The target is a MarR family transcriptional regulator.

Target sequence: MSIILKRIYEEPPRLGGHRILIDRVWPRGISKEDADLEEWMKDITPSPSLRKWFNHDPEKFEKFKQAYKDELHQNEEKQKKLRELKEMAENERVVLLYGAKDEKHNHAVVLKEVLDDM

Starting nanobody binder, numbered sequentially: EVQLVESGGGLVQTGGSLRLSCTASGSILSFYNMGWYRQVPGTQYELVAGIYVSGITLYEDSVKGRFTISRDNAKNTLYLQMNSLKPEDTGMYYCAGEYSSGDDSSWGQGTQVTVSS

Predicted structure:
């Protein structure tokens, strides 16, 4: 029962599990057929304002992490989605798919951190 | 239904100060992540400053060090203290909360800030 992160632009072997896209915008160049998603979970992503403020700037990442965790804790829909992901992970692998090029400073890293601490 | 009323704008000279207020009815502001936004005509809204339930504050790079967001829970009021104002700070200012929808149909009327050179 594990939650793993995969960048959607990498060619993955399909090892099974729940494939969940956690980006607000559809990844360019990838068809829905190729993505083979169980869910496009837009509601769990950072608010548009926070994402725009962060703009993938590594120097802002620590404050971005604190703010996104606060959004995850305070927003009822995000809380509902967190519980859904934990339930999925009880039985099978959950693959959280994201598009960001910086694999260390992105929202998926933060989301996994929150899920692991639940 | 939440209603937000912005006030405190006006005309000031470069280098001047203004304090904006946002009062809410129908909701308790301290339960939500809140922000001040501005729009120059013909442009998109931009986040100027945000304050989270946890107390975390975010500032647009161009206003950091000059603007301070705060709230007074007893008065259910959000503030934006704007110091060292520049002509490029001119615009209509709005307060808004972060909620589950991505769209914000609850924008108030805004308060105009005009900074003269």
């Amino acid at each position: 029962m594990s939650i793993i992160l995969k960048r959607i632009y990498e060619e993955p072997p399909r090892l099974g599990g729940h494939r969940i896209l956690i980006d607000r915008v559809w990844p360019r160049g990838i068809s829905k057929e190729d993505a083979d998603l169980e869910e496009w979970m837009k509601d769990i992503t950072p608010s548009p304002s926070l994402r725009k403020w962060f703009n993938h700037d590594p120097e802002k990442f620590e404050k971005f992490k604190q703010a996104y965790k606060d959004e995850l804790h305070q927003n009822e829909e995000k809380q509902k989605k967190l519980r859904e992901l934990k339930e999925m992970a009880e039985n099978e692998r959950v693959v959280l798919l994201y598009g960001a090029k910086d694999e260390k400073h992105n929202h998926a890293v933060v989301l996994k951190e929150v899920l692991d601490d639940m | 239904e939440v209603q937000l009323v912005e006030s405190g704008g006006g005309l000031v000279q470069t280098g001047g100060s203004l304090r904006l207020s946002c009062t809410a009815s129908g909701s308790i502001l301290s339960f939500y992540n809140m922000g001040w936004y501005r729009q120059v005509p013909g442009t998109q809204y931009e986040l100027v400053a945000g304050i989270y339930v946890s107390g975390i504050t975010l500032y647009e790079d161009s206003v950091k060090g000059r603007f301070t967001i705060s709230r007074d829970n007893a008065k259910n009021t959000l503030y934006l203290q704007m110091n060292s104002l520049k002509p490029e700070d001119t615009g209509m200012y709005y307060c808004a909360g972060e909620y589950s929808s991505g769209d914000d149909s609850s924008w108030g009327q805004g308060t105009q800030v005009t900074v003269s050179s």

All structures and binding effects described here are inferred by computation, not observed in experiments.

## Val53→Phe

Val53→Phe, in the binder's CDR2, is predicted to be a large improvement on the starting design. Both side chains rest against target Gln74, although the swap costs a backbone hydrogen bond to Asp70. Elsewhere, binder Tyr32 gains packing against target Glu71 and Asn75, and the binder's Tyr45 backbone bonds to target Lys52. The larger ring may seat the neighbouring loops better. This variant becomes the baseline, the design against which subsequent swaps are judged.

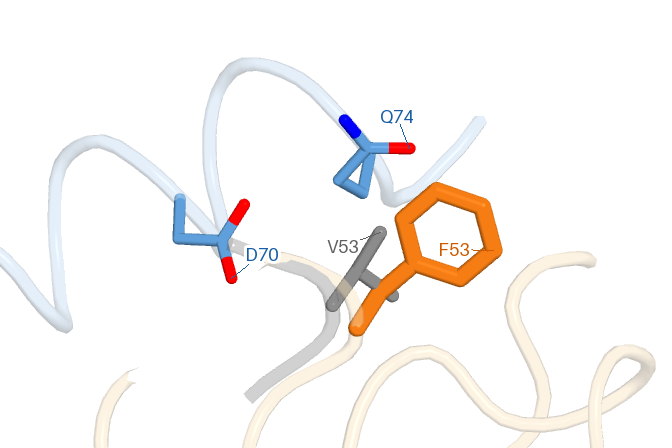
Val53→Phe beside target Asp70 and Gln74, with the old side chain gray, the new one orange and target residues blue. The close-ups each come from a single predicted structure, whose polar contacts are dashed; the discussion ignores those that don't recur across predictions.

## Leu58→Met

The expectation is that Leu58→Met, also in CDR2, weakens binding. Leucine lies against target Trp53 and Lys63, whereas methionine keeps Trp53 but exchanges Lys63 for Leu50. Binder Tyr37 also loses its hydrogen bond to target Ser49. Leucine's shape apparently suits this patch better, and it stays.

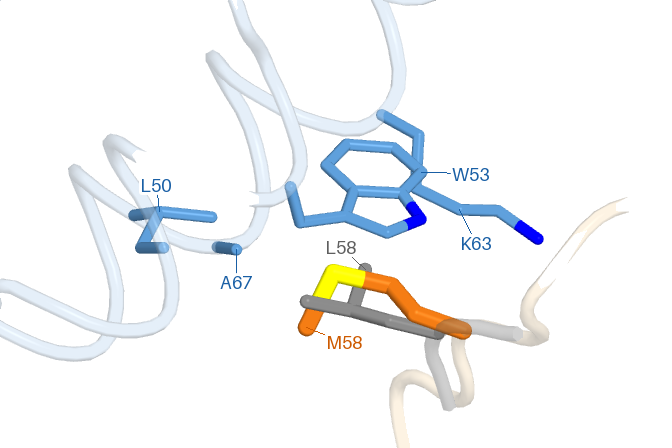
Leu58→Met with target Leu50, Trp53, Lys63 and Ala67.

## Glu98→His and Asp103→Asn

Versus the baseline, the CDR3 pair Glu98→His and Asp103→Asn is predicted to bind better. The original acids sit near like charges on the target, Glu71 and Asp43 respectively. His98 makes no lasting contact, and Asn103 only grazes target Asp43, Asn75 and Glu77. Relief of repulsion plausibly outweighs the loss of two framework contacts, from binder Tyr45 to target Lys52 and binder Leu47 to target Trp53. Neither swap can be credited alone, and both enter the baseline.

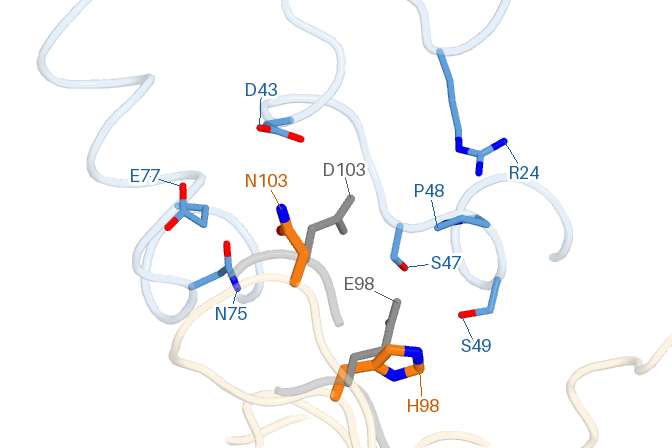
Glu98→His and Asp103→Asn with target residues including Asp43, Asn75 and Glu77.

## Gly102→Ser

For Gly102→Ser in CDR3, the computed effect on binding is strongly unfavorable. The glycine backbone hydrogen-bonds to target Asn75, while serine holds no stable contact. The loop may need a conformation that only glycine readily adopts, and the baseline keeps it.

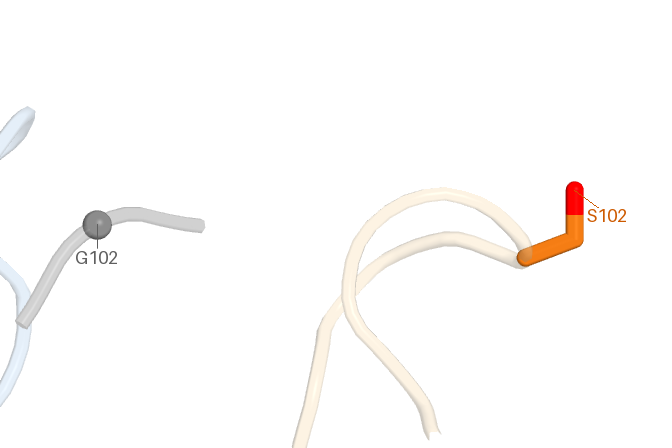
Gly102→Ser, with the old binder laid onto the new pose and no target residue close enough to draw.

## Tyr59→Ile and Tyr99→Met

The variant combining Tyr59→Ile in CDR2 with Tyr99→Met in CDR3 is expected to bind far less tightly than the baseline. Ile59 preserves the backbone hydrogen bond to target Trp53, but Met99 loses the one to Asn75 and merely brushes Gln74. Position 99 is the likelier cause, though the pairing prevents a firm attribution. Neither swap is kept.

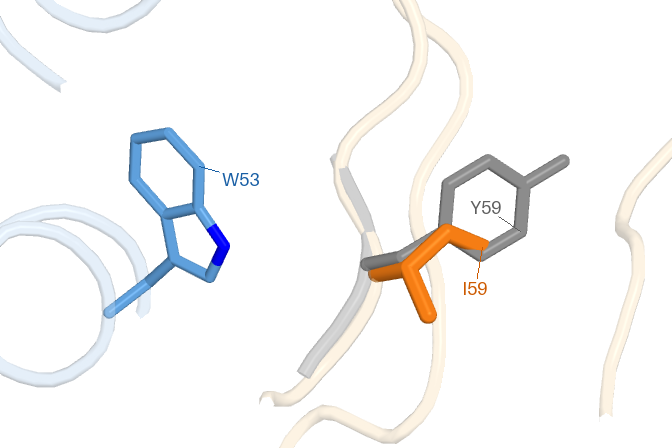
Tyr59→Ile with target Trp53.

## Tyr32→Thr

Tyr32→Thr, in CDR1, is a predicted regression from the baseline. Tyrosine spans target Glu71 and Asn75, whereas the shorter threonine meets Glu71 and Gln74. Binder Tyr99 also loses its backbone bond to Asn75, suggesting that the ring at position 32 helps hold CDR3 in place. Tyrosine is retained.

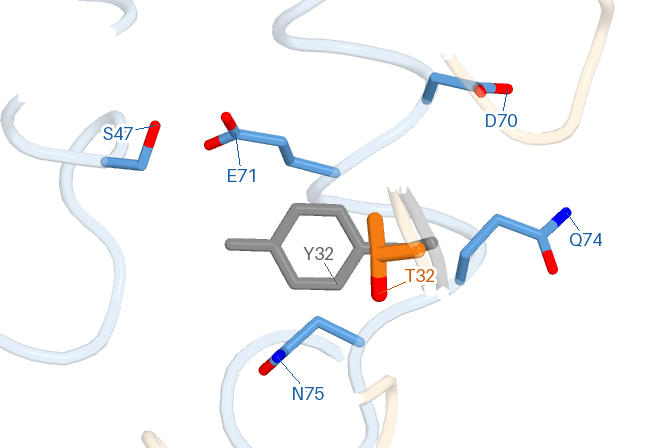
Tyr32→Thr with target residues including Glu71, Gln74 and Asn75.

## Tyr32→Ile and Leu58→Ile

Together, Tyr32→Ile and Leu58→Ile are expected to weaken binding. Ile32 trades target Glu71 and Asn75 for Gln74, and Ile58 keeps target Trp53 but loses Lys63. The backbones of binder Tyr99 and Gly102 both release Asn75. Hydrophobic character alone seems insufficient, although the two effects cannot be separated. The baseline stands.

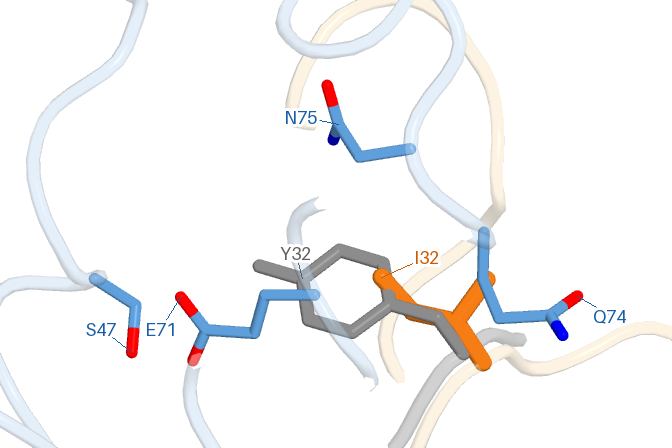
Tyr32→Ile with target Ser47, Glu71, Gln74 and Asn75.

## Tyr32→Glu

Relative to the baseline, Tyr32→Glu binds worse in the prediction and is discarded. Glutamate hydrogen-bonds to target Asn75, but replaces the ring's packing with a negative charge beside Glu71. Binder Tyr99 and Ser100 lose their backbone bonds to Asn75. Repulsion may contribute, but the neutral replacements point to loss of the ring as the shared problem.

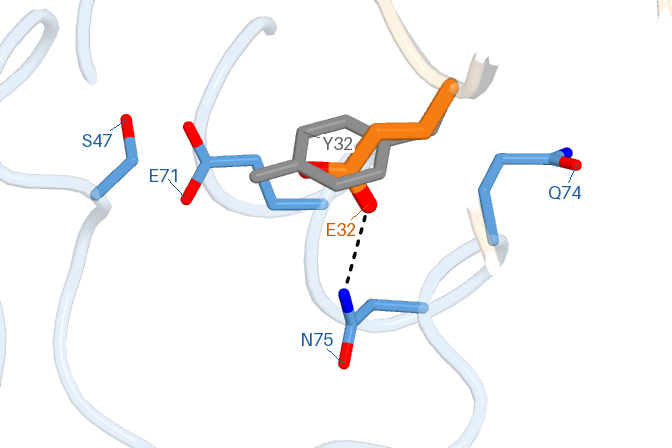
Tyr32→Glu with target Ser47, Glu71, Gln74 and Asn75.

## Ser100→Arg and Ser101→Thr

The modelled verdict on Ser100→Arg with Ser101→Thr, both in CDR3, is strongly unfavorable. In the baseline, the Ser100 backbone hydrogen-bonds to target Asn75 and to the backbone of Glu76, while Ser101 lightly touches Glu76. The variant cannot be placed reliably on the target, so its contacts offer no explanation. Added bulk may crowd this close approach, and both serines remain.

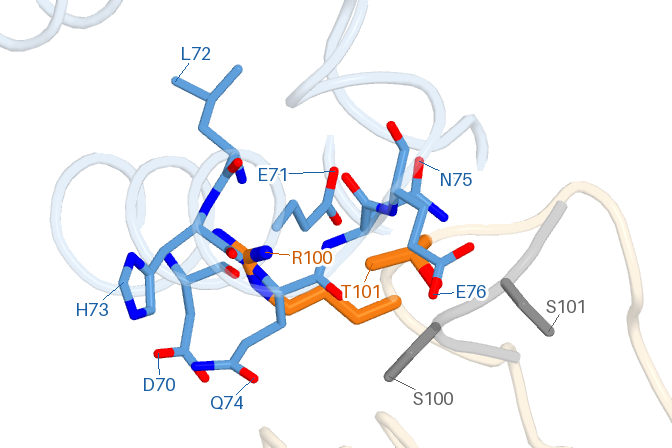
Ser100→Arg and Ser101→Thr laid onto the earlier design's pose, with target residues Asp70 through Glu76.

## Gly102→Leu

The Gly102→Leu variant should, by prediction, bind much less tightly than the baseline. The backbone bond to target Asn75 disappears and the binder shifts. Binder Phe31 and Phe53 gain contacts with target Gln74 and Asp70 respectively, but binder Tyr32 leaves Glu71 and Asn75, and Tyr37 no longer rests on target Ser49. As with serine, a side chain here seems to disturb the loop, so glycine stays.

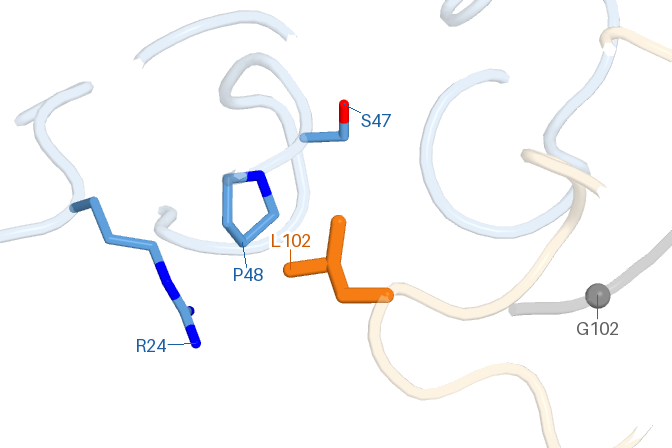
Gly102→Leu, with the old binder laid onto the new pose, near target Arg24, Ser47 and Pro48.

## Tyr99→His

Tyr99→His is computed to be a large step down from the baseline and is set aside. The backbone bond to target Asn75 fades to a glancing contact. Binder Ser100 now meets target Gln74, but binder Tyr32 loses both Glu71 and Asn75. Although Tyr99 binds through its backbone, its side chain may organize CDR3 and CDR1 together.

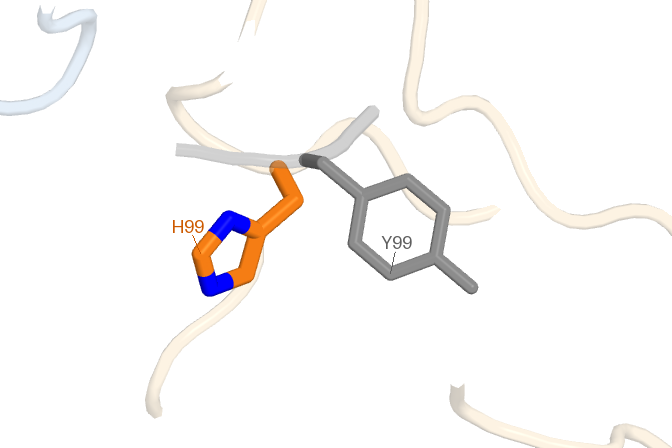
Tyr99→His, with no target residue close enough to draw.

## Tyr52→Phe and Ser54→Asp

The CDR2 swaps Tyr52→Phe and Ser54→Asp are expected to weaken binding greatly. Tyr52 lies across target Ala67, Asp70 and Glu71 and hydrogen-bonds to Glu71, while Ser54 bonds to Asp70 through both backbone and side chain. No dependable pose emerges for the variant. Removing the tyrosine hydroxyl or setting an acid beside Asp70 could each be responsible, and neither swap is adopted.

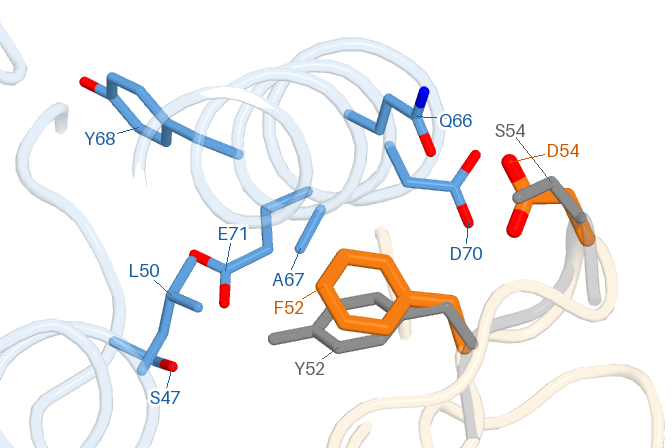
Tyr52→Phe and Ser54→Asp laid onto the earlier design's pose, with target residues including Ala67, Asp70 and Glu71.

## Tyr52→Asp

Against the baseline, Tyr52→Asp is predicted to bind far worse, again without a trustworthy pose. Aspartate would remove both the ring and its hydrogen-bond donor while bringing negative charge toward target Asp70 and Glu71. That mismatch is a plausible cause, and Tyr52 remains.

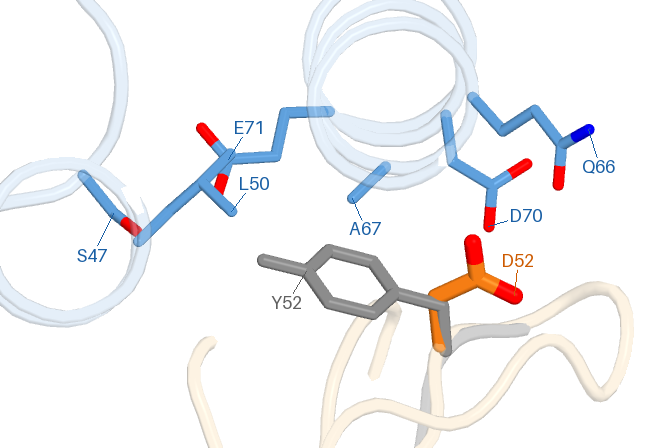
Tyr52→Asp laid onto the earlier design's pose, with target residues including Ala67, Asp70 and Glu71.

## Phe53→Val

The computed assessment of the reversion Phe53→Val is strongly unfavorable. Valine still meets target Gln74, but the backbone bond to Asp70, present in the current baseline, is lost. The pose shifts, pulling binder Tyr32 off target Glu71 and Asn75 and binder Tyr37 off target Ser49. Phenylalanine appears to steady the wider interface and is kept.

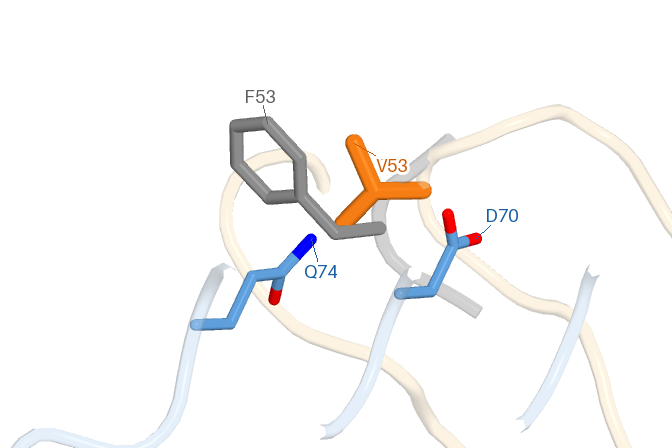
Phe53→Val with target Asp70 and Gln74.

## Tyr52→Arg

The Tyr52→Arg variant is expected to bind far less tightly than the baseline and is dropped. Positive charge might seem suited to target Asp70 and Glu71, yet no credible binding arrangement results. Charge complementarity apparently cannot replace a flat ring lying against this helix.

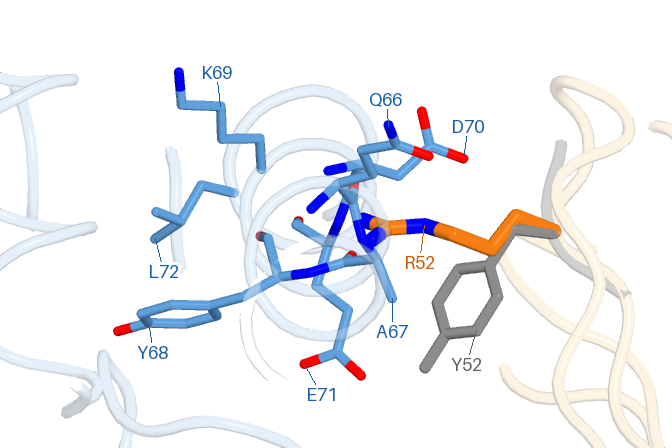
Tyr52→Arg laid onto the earlier design's pose, with target residues Gln66 through Leu72.

## Ser54→Val

Ser54→Val represents a modelled decline from the baseline. Valine rests against target Asp70 but makes neither of serine's hydrogen bonds. A carboxylate is probably better served by a hydroxyl than by a nonpolar neighbour, and serine is retained.

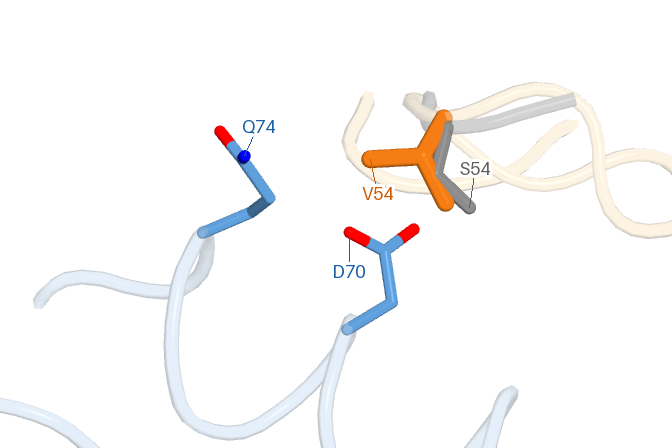
Ser54→Val with target Asp70 and Gln74.

## Phe53→Asn

The prediction is that Phe53→Asn weakens binding. Asparagine gives up the packing against target Gln74 and only skims Asp70, to which binder Ser54 also loses its backbone bond. Binder Asn103 gains a hydrogen bond to target Asp43, but binder Asp61 approaches the like-charged target Asp57. Ring size again seems to matter, and the baseline is unchanged.

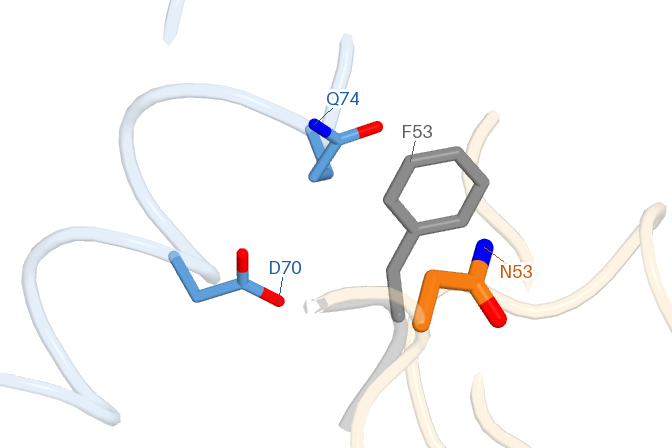
Phe53→Asn with target Asp70 and Gln74.

## Asn33→Leu

Compared with the baseline, Asn33→Leu in CDR1 is predicted to bind better. Asparagine has only marginal contact with target Glu71, and leucine has equally faint contact with Ser47 and Ser49. Binder Asn103 gains a bond to target Asp43, while binder Ser54 loses its backbone bond to Asp70. Both changes also accompany Phe53→Asn, so the contacts do not explain the gain. Leu33 joins the baseline.

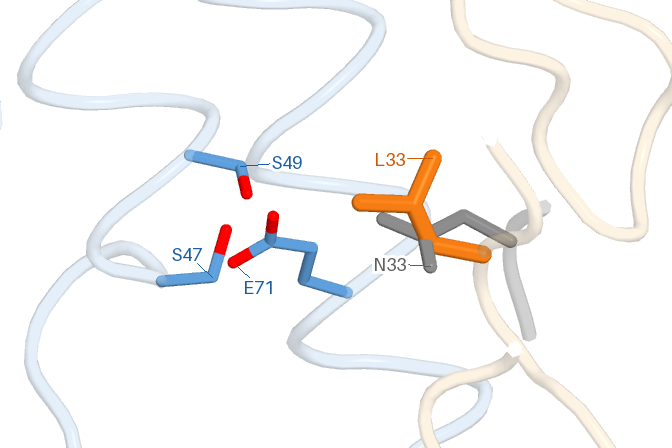
Asn33→Leu with target Ser47, Ser49 and Glu71.

## Tyr52→Trp

For Tyr52→Trp, the computed effect on binding is roughly neutral. Tryptophan preserves tyrosine's packing and its hydrogen bond to target Glu71, and additionally reaches Leu50. The binder's Phe53 and Ser54 backbones gain bonds to target Asp70, and binder Ile56 meets target Ala67. However, binder Tyr99 and Gly102 release target Asn75, and Asn103 releases Asp43. Gains in CDR2 seem to offset losses in CDR3, and tyrosine stays.

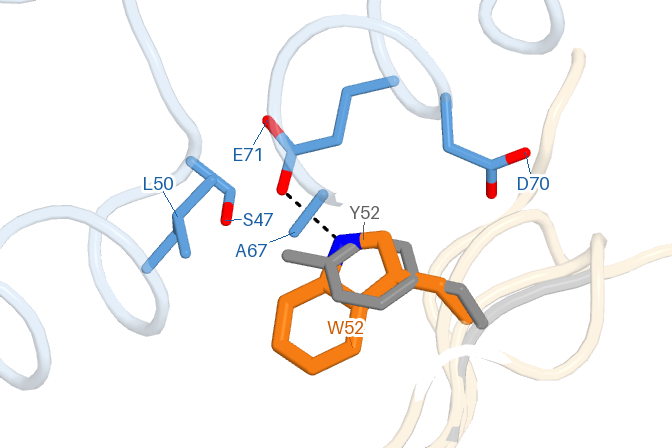
Tyr52→Trp with target Ser47, Leu50, Ala67, Asp70 and Glu71.

## The final design and the target's preferences

The best design carries Asn33→Leu, Val53→Phe, Glu98→His and Asp103→Asn. It is predicted to bind far better than the starting nanobody, through a confidently modelled interface.

Final sequence: EVQLVESGGGLVQTGGSLRLSCTASGSILSFYLMGWYRQVPGTQYELVAGIYFSGITLYEDSVKGRFTISRDNAKNTLYLQMNSLKPEDTGMYYCAGHYSSGNDSSWGQGTQVTVSS

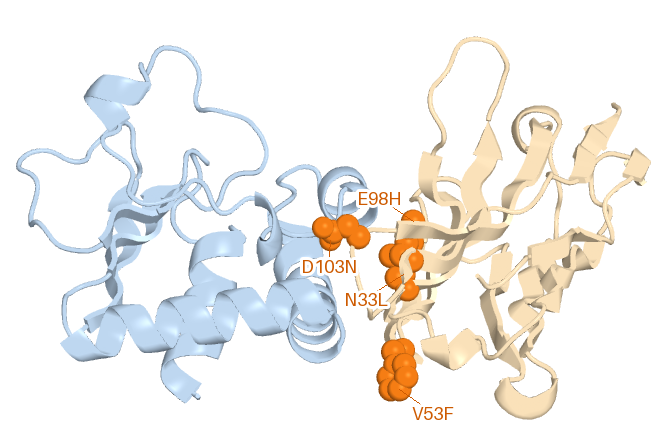
The final complex, with the target pale blue, the binder pale orange and side chains that differ from the start as orange spheres.

The predictions favor a binder that covers the target's Asp70–Asn75 stretch with aromatic rings: tyrosine at 32, phenylalanine at 53, and a ring that can donate a hydrogen bond, tyrosine or tryptophan, at 52. Binder Ser54 supplies a hydroxyl for target Asp70, and Leu58 suits target Trp53 and Lys63. Leucine is preferred to asparagine at 33, for unclear reasons.

In CDR3, Tyr99, Ser100 and Gly102 present backbone groups to target Asn75 and Glu76, and the predictions favor preserving them, with uncharged residues at 98 and 103. Supporting contacts join binder Tyr37 to target Ser49, Ile56 to Gln66, the Thr57 and Tyr59 backbones to Lys63 and Trp53, and Asp61 to Lys60 through a salt bridge.

The changes to avoid, on this computed evidence, are acids facing target Asp43, Asp70 or Glu71, nonaromatic replacements at binder positions 32, 52 and 53, and added side chains at 102.